# Side-chain changes at a nanobody's interface with mitochondrial acyl carrier protein

The target is the carrier domain of bovine mitochondrial acyl carrier protein: EGIKDRVLYVLKLYDKIDPEKLSVNSHFMKDLGLDSLDQVEIIMAMEDEFGFEIPDIDAEKLMCPQEIVDYIADKK

The starting binder is a nanobody (VHH): EVQLVESGGRLVRTGGSLRLSCAASGRGISEYMFGWFRQAPGKEREVVAAIGWGGSITWHADFVKGRFTISRDNAKNTVYLQMNSLKPEDTAVYYCAARGRYSSPSRDYGYWGQGTQVTVSS

Here is the predicted structure of the unmutated complex.
Amino acid sequence: EGIKDRVLYVLKLYDKIDPEKLSVNSHFMKDLGLDSLDQVEIIMAMEDEFGFEIPDIDAEKLMCPQEIVDYIADKK
Amino acid sequence: EVQLVESGGRLVRTGGSLRLSCAASGRGISEYMFGWFRQAPGKEREVVAAIGWGGSITWHADFVKGRFTISRDNAKNTVYLQMNSLKPEDTAVYYCAARGRYSSPSRDYGYWGQGTQVTVSS
């Protein structure tokens, strides 16, 4: 129900993410081994989950689950 | 189900510009993420650019960054690829592809056009 739980739920569906490495502070590139397209696709999935658009300039800065959580909480 | 038709591919000289269009039918495109892909002879298909459902989030491969721009016009049911500063290396068949908006964070696009040939001559 909370923003953090929903963000982590979406990420756990992503087959490239090792659930053993996933935490709120796991960096998508450095810690989870994802590339820049993966990061963009993650943010697009968050748009769908939360029902609002994230501008490209903001989206490019969101590199771990906690940053996504903070962003969504700030925009609510 | 959406059907996709690419257009705009042609022969251009190095340094030239070209705009590709991907016309969608069957459904409005607001429910789809889109990507442009290309395949040169003897090479694997590669992703060139992608655009999200709302159009504000885009991605471009490093080899086209600064030269190509993906965009969408939901009212016209059309996705575009503006290609500037074309190089012979950009010669390929270009495909547009769509996937549904619900979260399945994968690159498995379910809907593909038949492609449009772009040829860049020196």

The site is largely helical and acidic. Target residues Asp35, Asp38, Glu41, Glu47 and Asp48 lie among hydrophobic ones, including Leu37, Val40 and Met44. At the outset, the binder's CDR2 loop covers hydrophobic surface with Ile57 and Trp59, while its CDR3 loop forms salt bridges through Arg101 and Arg107.

All structures and effects described here come from computation rather than experiment. Numbering is sequential along each chain and follows no antibody scheme. Each mutant is built on, and compared with, the best design so far, termed the reference.

## The CDR2 and CDR3 footprint

The predicted outcome of p.Ser56Arg with p.Pro105Leu is a loss of binding. In the reference, binder Ser56 hydrogen-bonds to the backbone of target Ile54, and binder Pro105 rests against target Tyr14. Both replacements are larger and may fit poorly, but the mutant cannot be placed reliably, and neither change can be blamed alone.

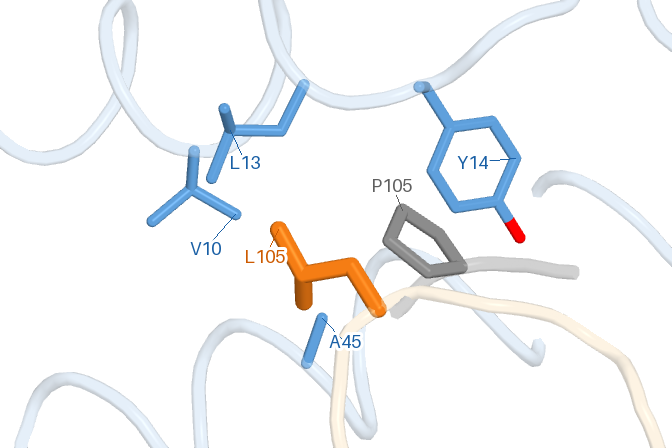
The p.Pro105Leu change, with the old side chain in gray, the new in orange, and target Val10, Leu13, Tyr14 and Ala45 in blue. In every panel, a dashed line is a polar contact in that particular model; the description keeps to bonds found in a majority of the models.

Bearing p.Arg101Lys and p.Arg107Tyr, the binder is expected to bind less strongly. Its Arg101 originally pairs with target Asp48, and its Arg107 with target Asp35 and Asp38. Disturbing these salt bridges is a plausible cost, although no dependable model of the complex shows what replaces them.

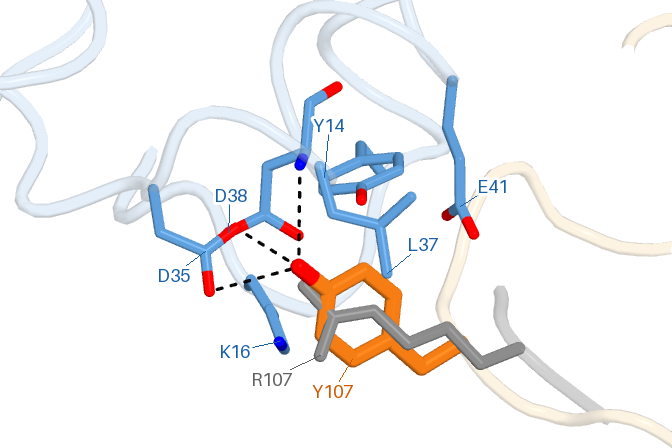
The p.Arg107Tyr change near target Lys16, Asp35, Leu37 and Asp38.

Binding is next modelled for p.Thr58Ser, p.Pro105Gly and p.Arg107Tyr, which together neither help nor hurt appreciably. Binder Tyr107 gives up the salt bridges, instead bonding to the backbone of target Val10 and lying against target Tyr14 and Ala45. Binder Gly105 loses touch with the target, while Ser58 gains a backbone hydrogen bond to target Asp56 and binder Tyr102 finds hydrophobic contacts. Gains appear to offset losses, and the changes are not kept.

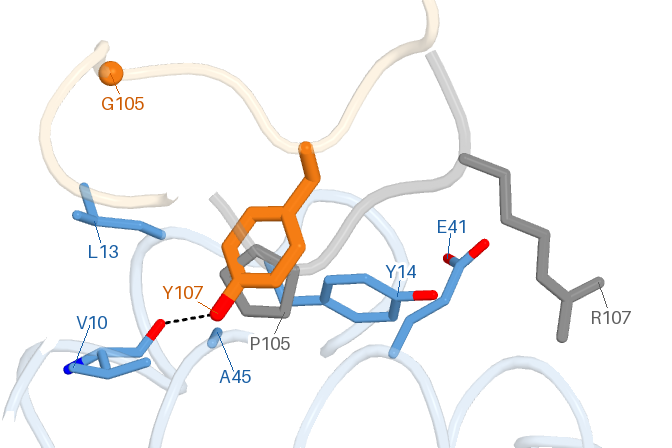
The p.Arg107Tyr and p.Pro105Gly changes near target Val10, Tyr14 and Ala45, with the old binder superposed on the new pose.

Relative to the reference, p.Ile51Phe is predicted to be worse. Binder Ile51 only grazes target Met44, and the mutant has no trustworthy placement, so contacts do not explain the loss. The larger ring might disturb the base of CDR2.

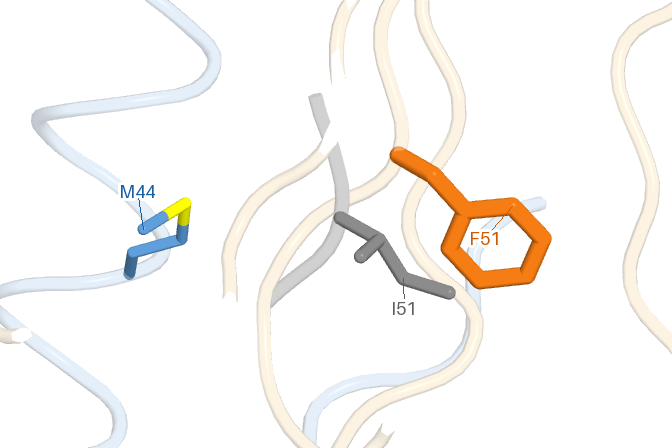
The p.Ile51Phe change near target Met44.

The computed outcome of p.Gly54Arg is no real difference in binding. Whereas binder Gly54 scarcely reaches target Glu53, arginine lies against both it and target Phe52. It forms no salt bridge, which may be why the charge brings no benefit. The starting design remains the reference.

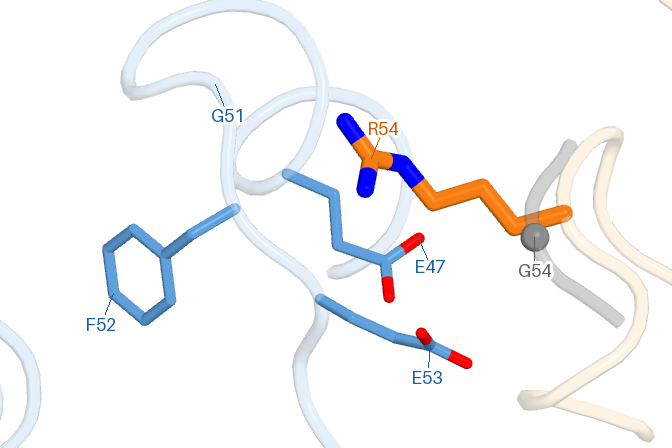
The p.Gly54Arg change beside target Glu47, Phe52 and Glu53.

## The surfaces around target Leu13 and Glu53

Bearing p.Tyr102Gly and p.Ser104Lys, the binder is predicted to bind far more strongly. Its position 102 stays marginal to the interface, but Lys104, unlike the serine, packs against target Leu13 and hydrogen-bonds to its backbone. The unchanged binder Ser103 now bonds to target Glu49, and binder Trp53 meets target Glu53. Glycine may let CDR3 settle while lysine supplies reach, though their contributions are not separated. This mutant becomes the reference.

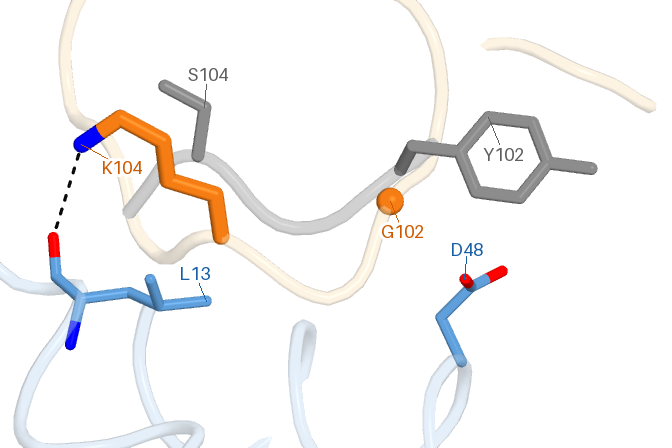
The p.Ser104Lys and p.Tyr102Gly changes with target Leu13 and Asp48.

Binding is modelled for p.Gly54Ser, p.Ser103Leu and p.Lys104Arg, which together hurt it greatly. Binder Ser54 gains contact with target Glu53, but binder Leu103 trades the hydrogen bonds to target Glu49 for contact with Val10. Binder Arg104 hardly reaches target Leu13, and binder Pro105 leaves target Val10 and Tyr14. The pattern suggests that CDR3 is unseated.

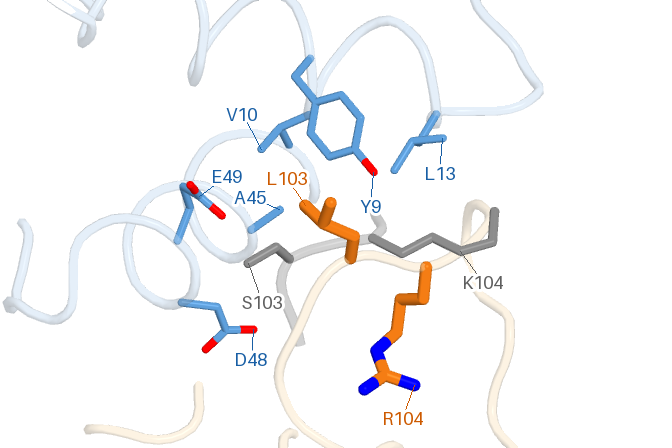
The p.Ser103Leu and p.Lys104Arg changes near target Val10, Leu13 and Glu49.

Against the reference, p.Ser56Asn is predicted to be roughly equivalent. The binder's serine hydrogen-bonds to target Glu53 and, backbone to backbone, to target Asp56. Asparagine bonds instead to target Glu47 and the Ile54 backbone, apparently an even exchange, and is not retained.

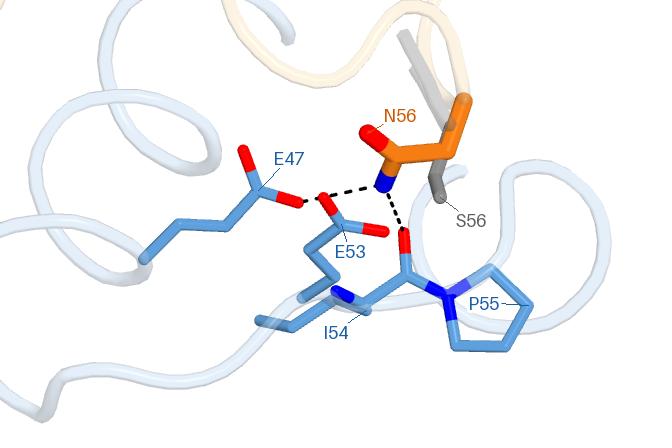
The p.Ser56Asn change among target Glu47, Glu53 and Ile54.

The expected outcome of p.Gly54Asp is a loss of binding. Where the binder's glycine makes little contact, aspartate places a negative charge near target Glu47 and Glu53. Binder Trp53 also loses target Glu53, and binder Ser103 its bond to the target Glu49 backbone. Since the larger arginine is tolerated here in the starting design, repulsion is a likelier cause than crowding.

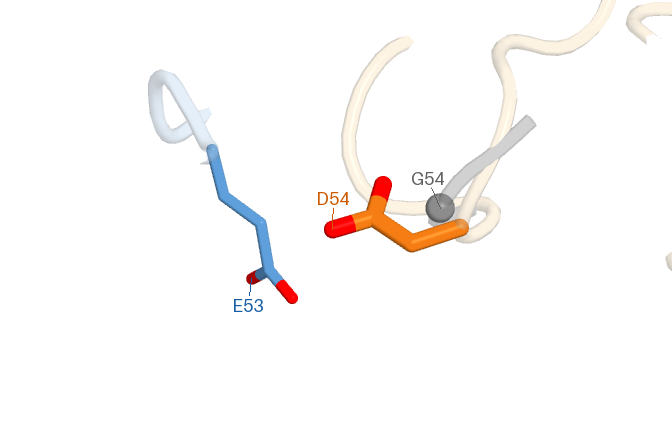
The p.Gly54Asp change beside target Glu53.

## The helix carrying target Glu41

Bearing p.Arg99Asn, the binder is predicted to bind far less strongly. Its Arg99 forms a salt bridge with target Glu41, whereas the short, neutral asparagine has no stable partner. Binder Ser103 also loses target Glu49, despite new contacts elsewhere. This single change suggests that Arg99 both matches a target charge and helps position the loop.

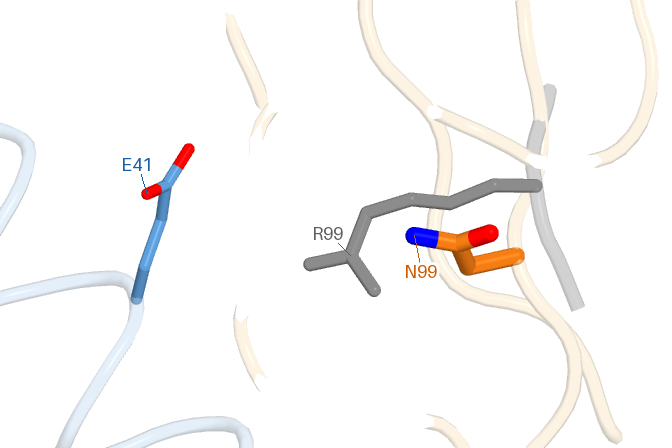
The p.Arg99Asn change opposite target Glu41.

Binding is computed for p.Trp59Leu with p.Pro105Phe, which hurt it severely. In the reference, binder Trp59 hydrogen-bonds to target Ser36 and covers Leu37 and Val40, while binder Pro105 sits among target Val10, Tyr14, Ile42 and Ala45. Leucine lacks the indole's breadth and hydrogen-bond donor, and phenylalanine may overfill the proline's site. Without a reliable mutant complex, both explanations remain tentative.

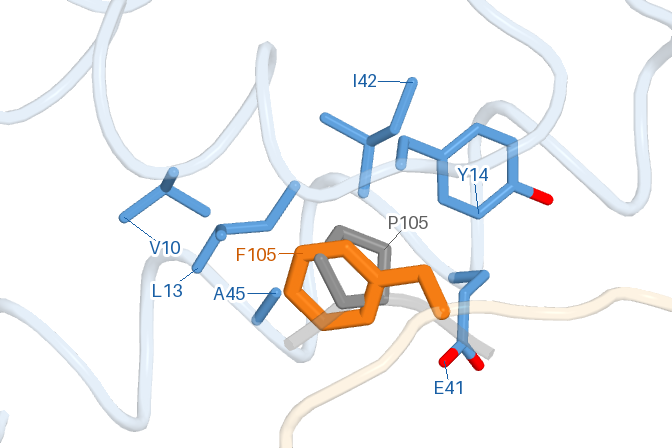
The p.Pro105Phe change among target Val10, Tyr14, Ile42 and Ala45.

Compared with the reference, the combination of p.Arg99Lys, p.Gly102Leu and p.Lys104Asn is predicted to be much worse. Binder Lys99 preserves the bridge to target Glu41, and binder Leu102 adds packing on target Tyr14 and Ala45. However, binder Asn104 loses target Leu13, and binder Ser103 no longer bonds to target Glu49. Conserved charge and added packing seemingly cannot replace these loop contacts.

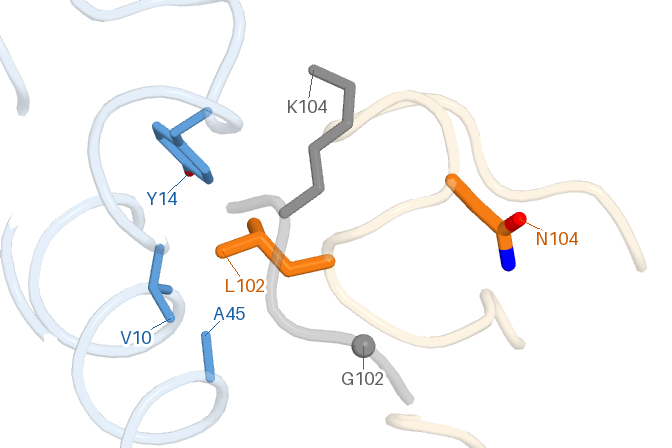
The p.Gly102Leu and p.Lys104Asn changes near target Val10, Tyr14 and Ala45, with the old binder superposed on the new pose.

## The surfaces around target Glu47, Asp48 and Glu49

The modelled outcome of p.Lys104Arg alone is no real difference in binding. Arginine keeps the packing against target Leu13 but lacks lysine's hydrogen bond, suggesting that this bond is dispensable. It also seems unlikely that Arg104 alone causes the earlier loss in the mutant containing Leu103. Lysine stays in the reference.

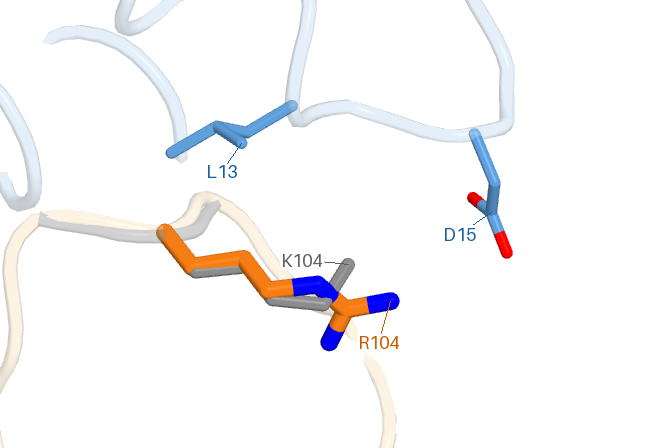
The p.Lys104Arg change beside target Leu13 and Asp15.

Bearing p.Ser103Asn, the binder is expected to bind more strongly. Asparagine still packs against and hydrogen-bonds to target Glu49, although serine's bond to that residue's backbone disappears. In CDR2, binder Ser56 gains a backbone hydrogen bond to target Glu53. Local contacts do not readily explain the gain, which may reflect a small shift across the interface. The change is carried forward.

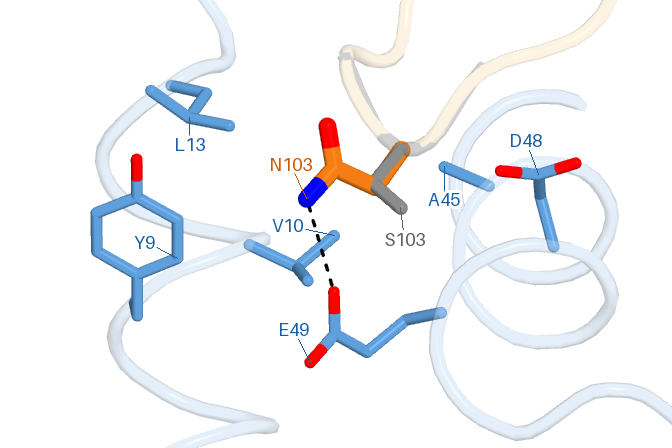
The p.Ser103Asn change near target Tyr9, Val10, Asp48 and Glu49.

Binding is modelled for p.Ala50Val, p.Gly54Ser and p.Gly100Glu, which together help it. Binder Val50 packs against target Leu37, which alanine only brushes, and binder Ser54 adds a hydrogen bond to target Glu47. Binder Ser56 switches from target Glu53 to Glu47 and the Ile54 backbone, while the backbone of binder Gly102 bonds to target Asp48. Binder Glu100, like the glycine, makes no lasting contact. No single change can be credited, and all three enter the reference.

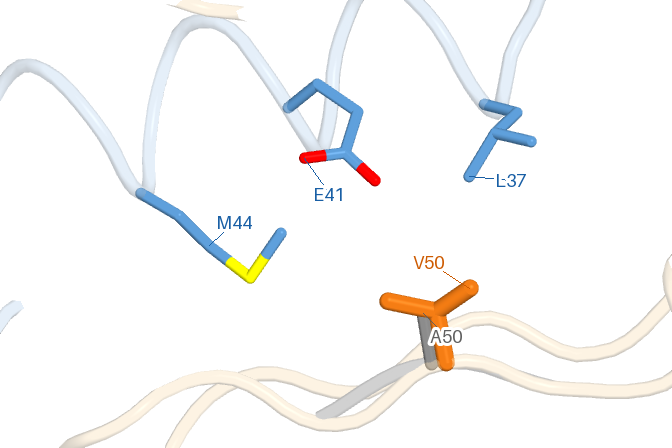
The p.Ala50Val change facing target Leu37, Glu41 and Met44.

Set against this reference, p.Gly102Arg with p.Pro105Leu is predicted to be far worse. Binder Leu105 retains the proline's partners and adds target Glu41, but binder Arg102 loses the backbone bond to target Asp48. Between them, Asn103 no longer packs against target Glu49, and Lys104 releases target Leu13. Bulk at either position may displace the intervening loop.

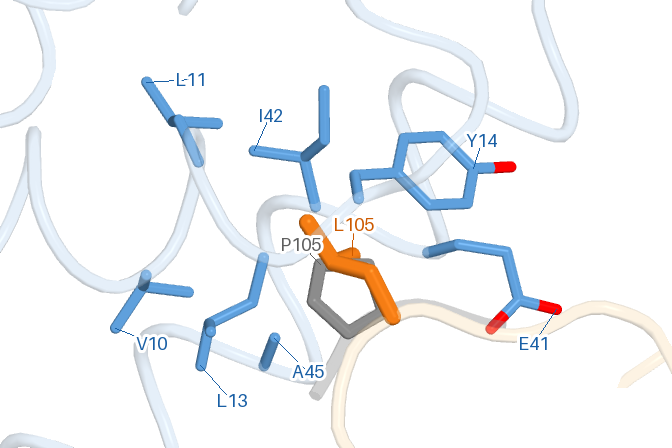
The p.Pro105Leu change among target Val10, Tyr14, Glu41, Ile42 and Ala45.

The predicted outcome of p.Trp53Arg is essentially unaltered binding. Tryptophan's packing on target Glu47 gives way to a salt bridge with target Asp48, while binder Ser56 loses its bond to Glu47. These effects may cancel, and tryptophan is retained.

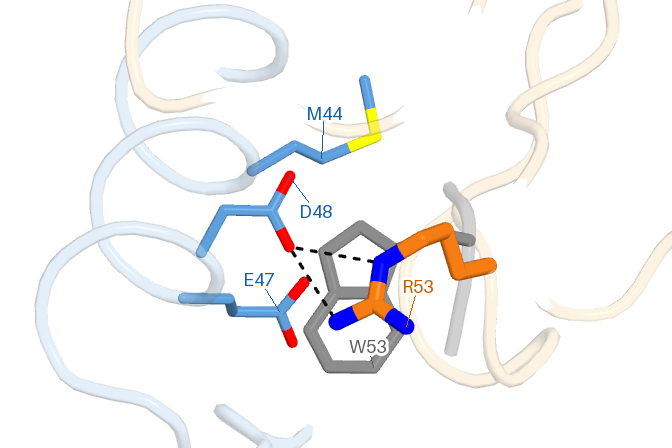
The p.Trp53Arg change near target Met44, Glu47 and Asp48.

## The interface as a whole

The best design carries p.Ala50Val, p.Gly54Ser, p.Gly100Glu, p.Tyr102Gly, p.Ser103Asn and p.Ser104Lys. Its interface is modelled with confidence, and it is predicted to bind far better than the starting nanobody.

Its sequence is: EVQLVESGGRLVRTGGSLRLSCAASGRGISEYMFGWFRQAPGKEREVVAVIGWSGSITWHADFVKGRFTISRDNAKNTVYLQMNSLKPEDTAVYYCAARERGNKPSRDYGYWGQGTQVTVSS

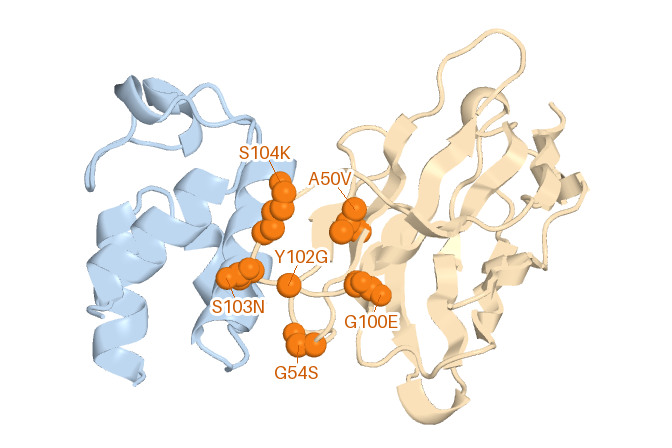
The final complex, with the target in pale blue, the binder in pale orange and the side chains that differ from the start as orange spheres.

The predictions favor hydrophobic cover from CDR2, with Val50, Ile57 and Trp59 spanning target Leu37, Val40, Ile43 and Met44. Beside this patch, neutral hydrogen-bonding side chains at binder positions 54 and 56 suit target Glu47. Binder arginines 99, 101 and 107 meet target Glu41, Asp48 and the Asp35–Asp38 pair, respectively. The evidence is clearest for Arg99, whereas Arg107 can be replaced in one combination without evident cost.

In the middle of CDR3, the models favor glycine at 102, asparagine at 103 for target Glu49, a long lysine or arginine at 104 for target Leu13, and a compact proline at 105. They argue against an acidic residue at binder position 54, phenylalanine at 51 and loss of the positive charge at 99. On the less direct evidence of combined changes, they also disfavor leucine at 59 or 103 and bulky replacements for Gly102 or Pro105. Added contact at one position is not expected to help when it costs the neighboring residues their hold on the target.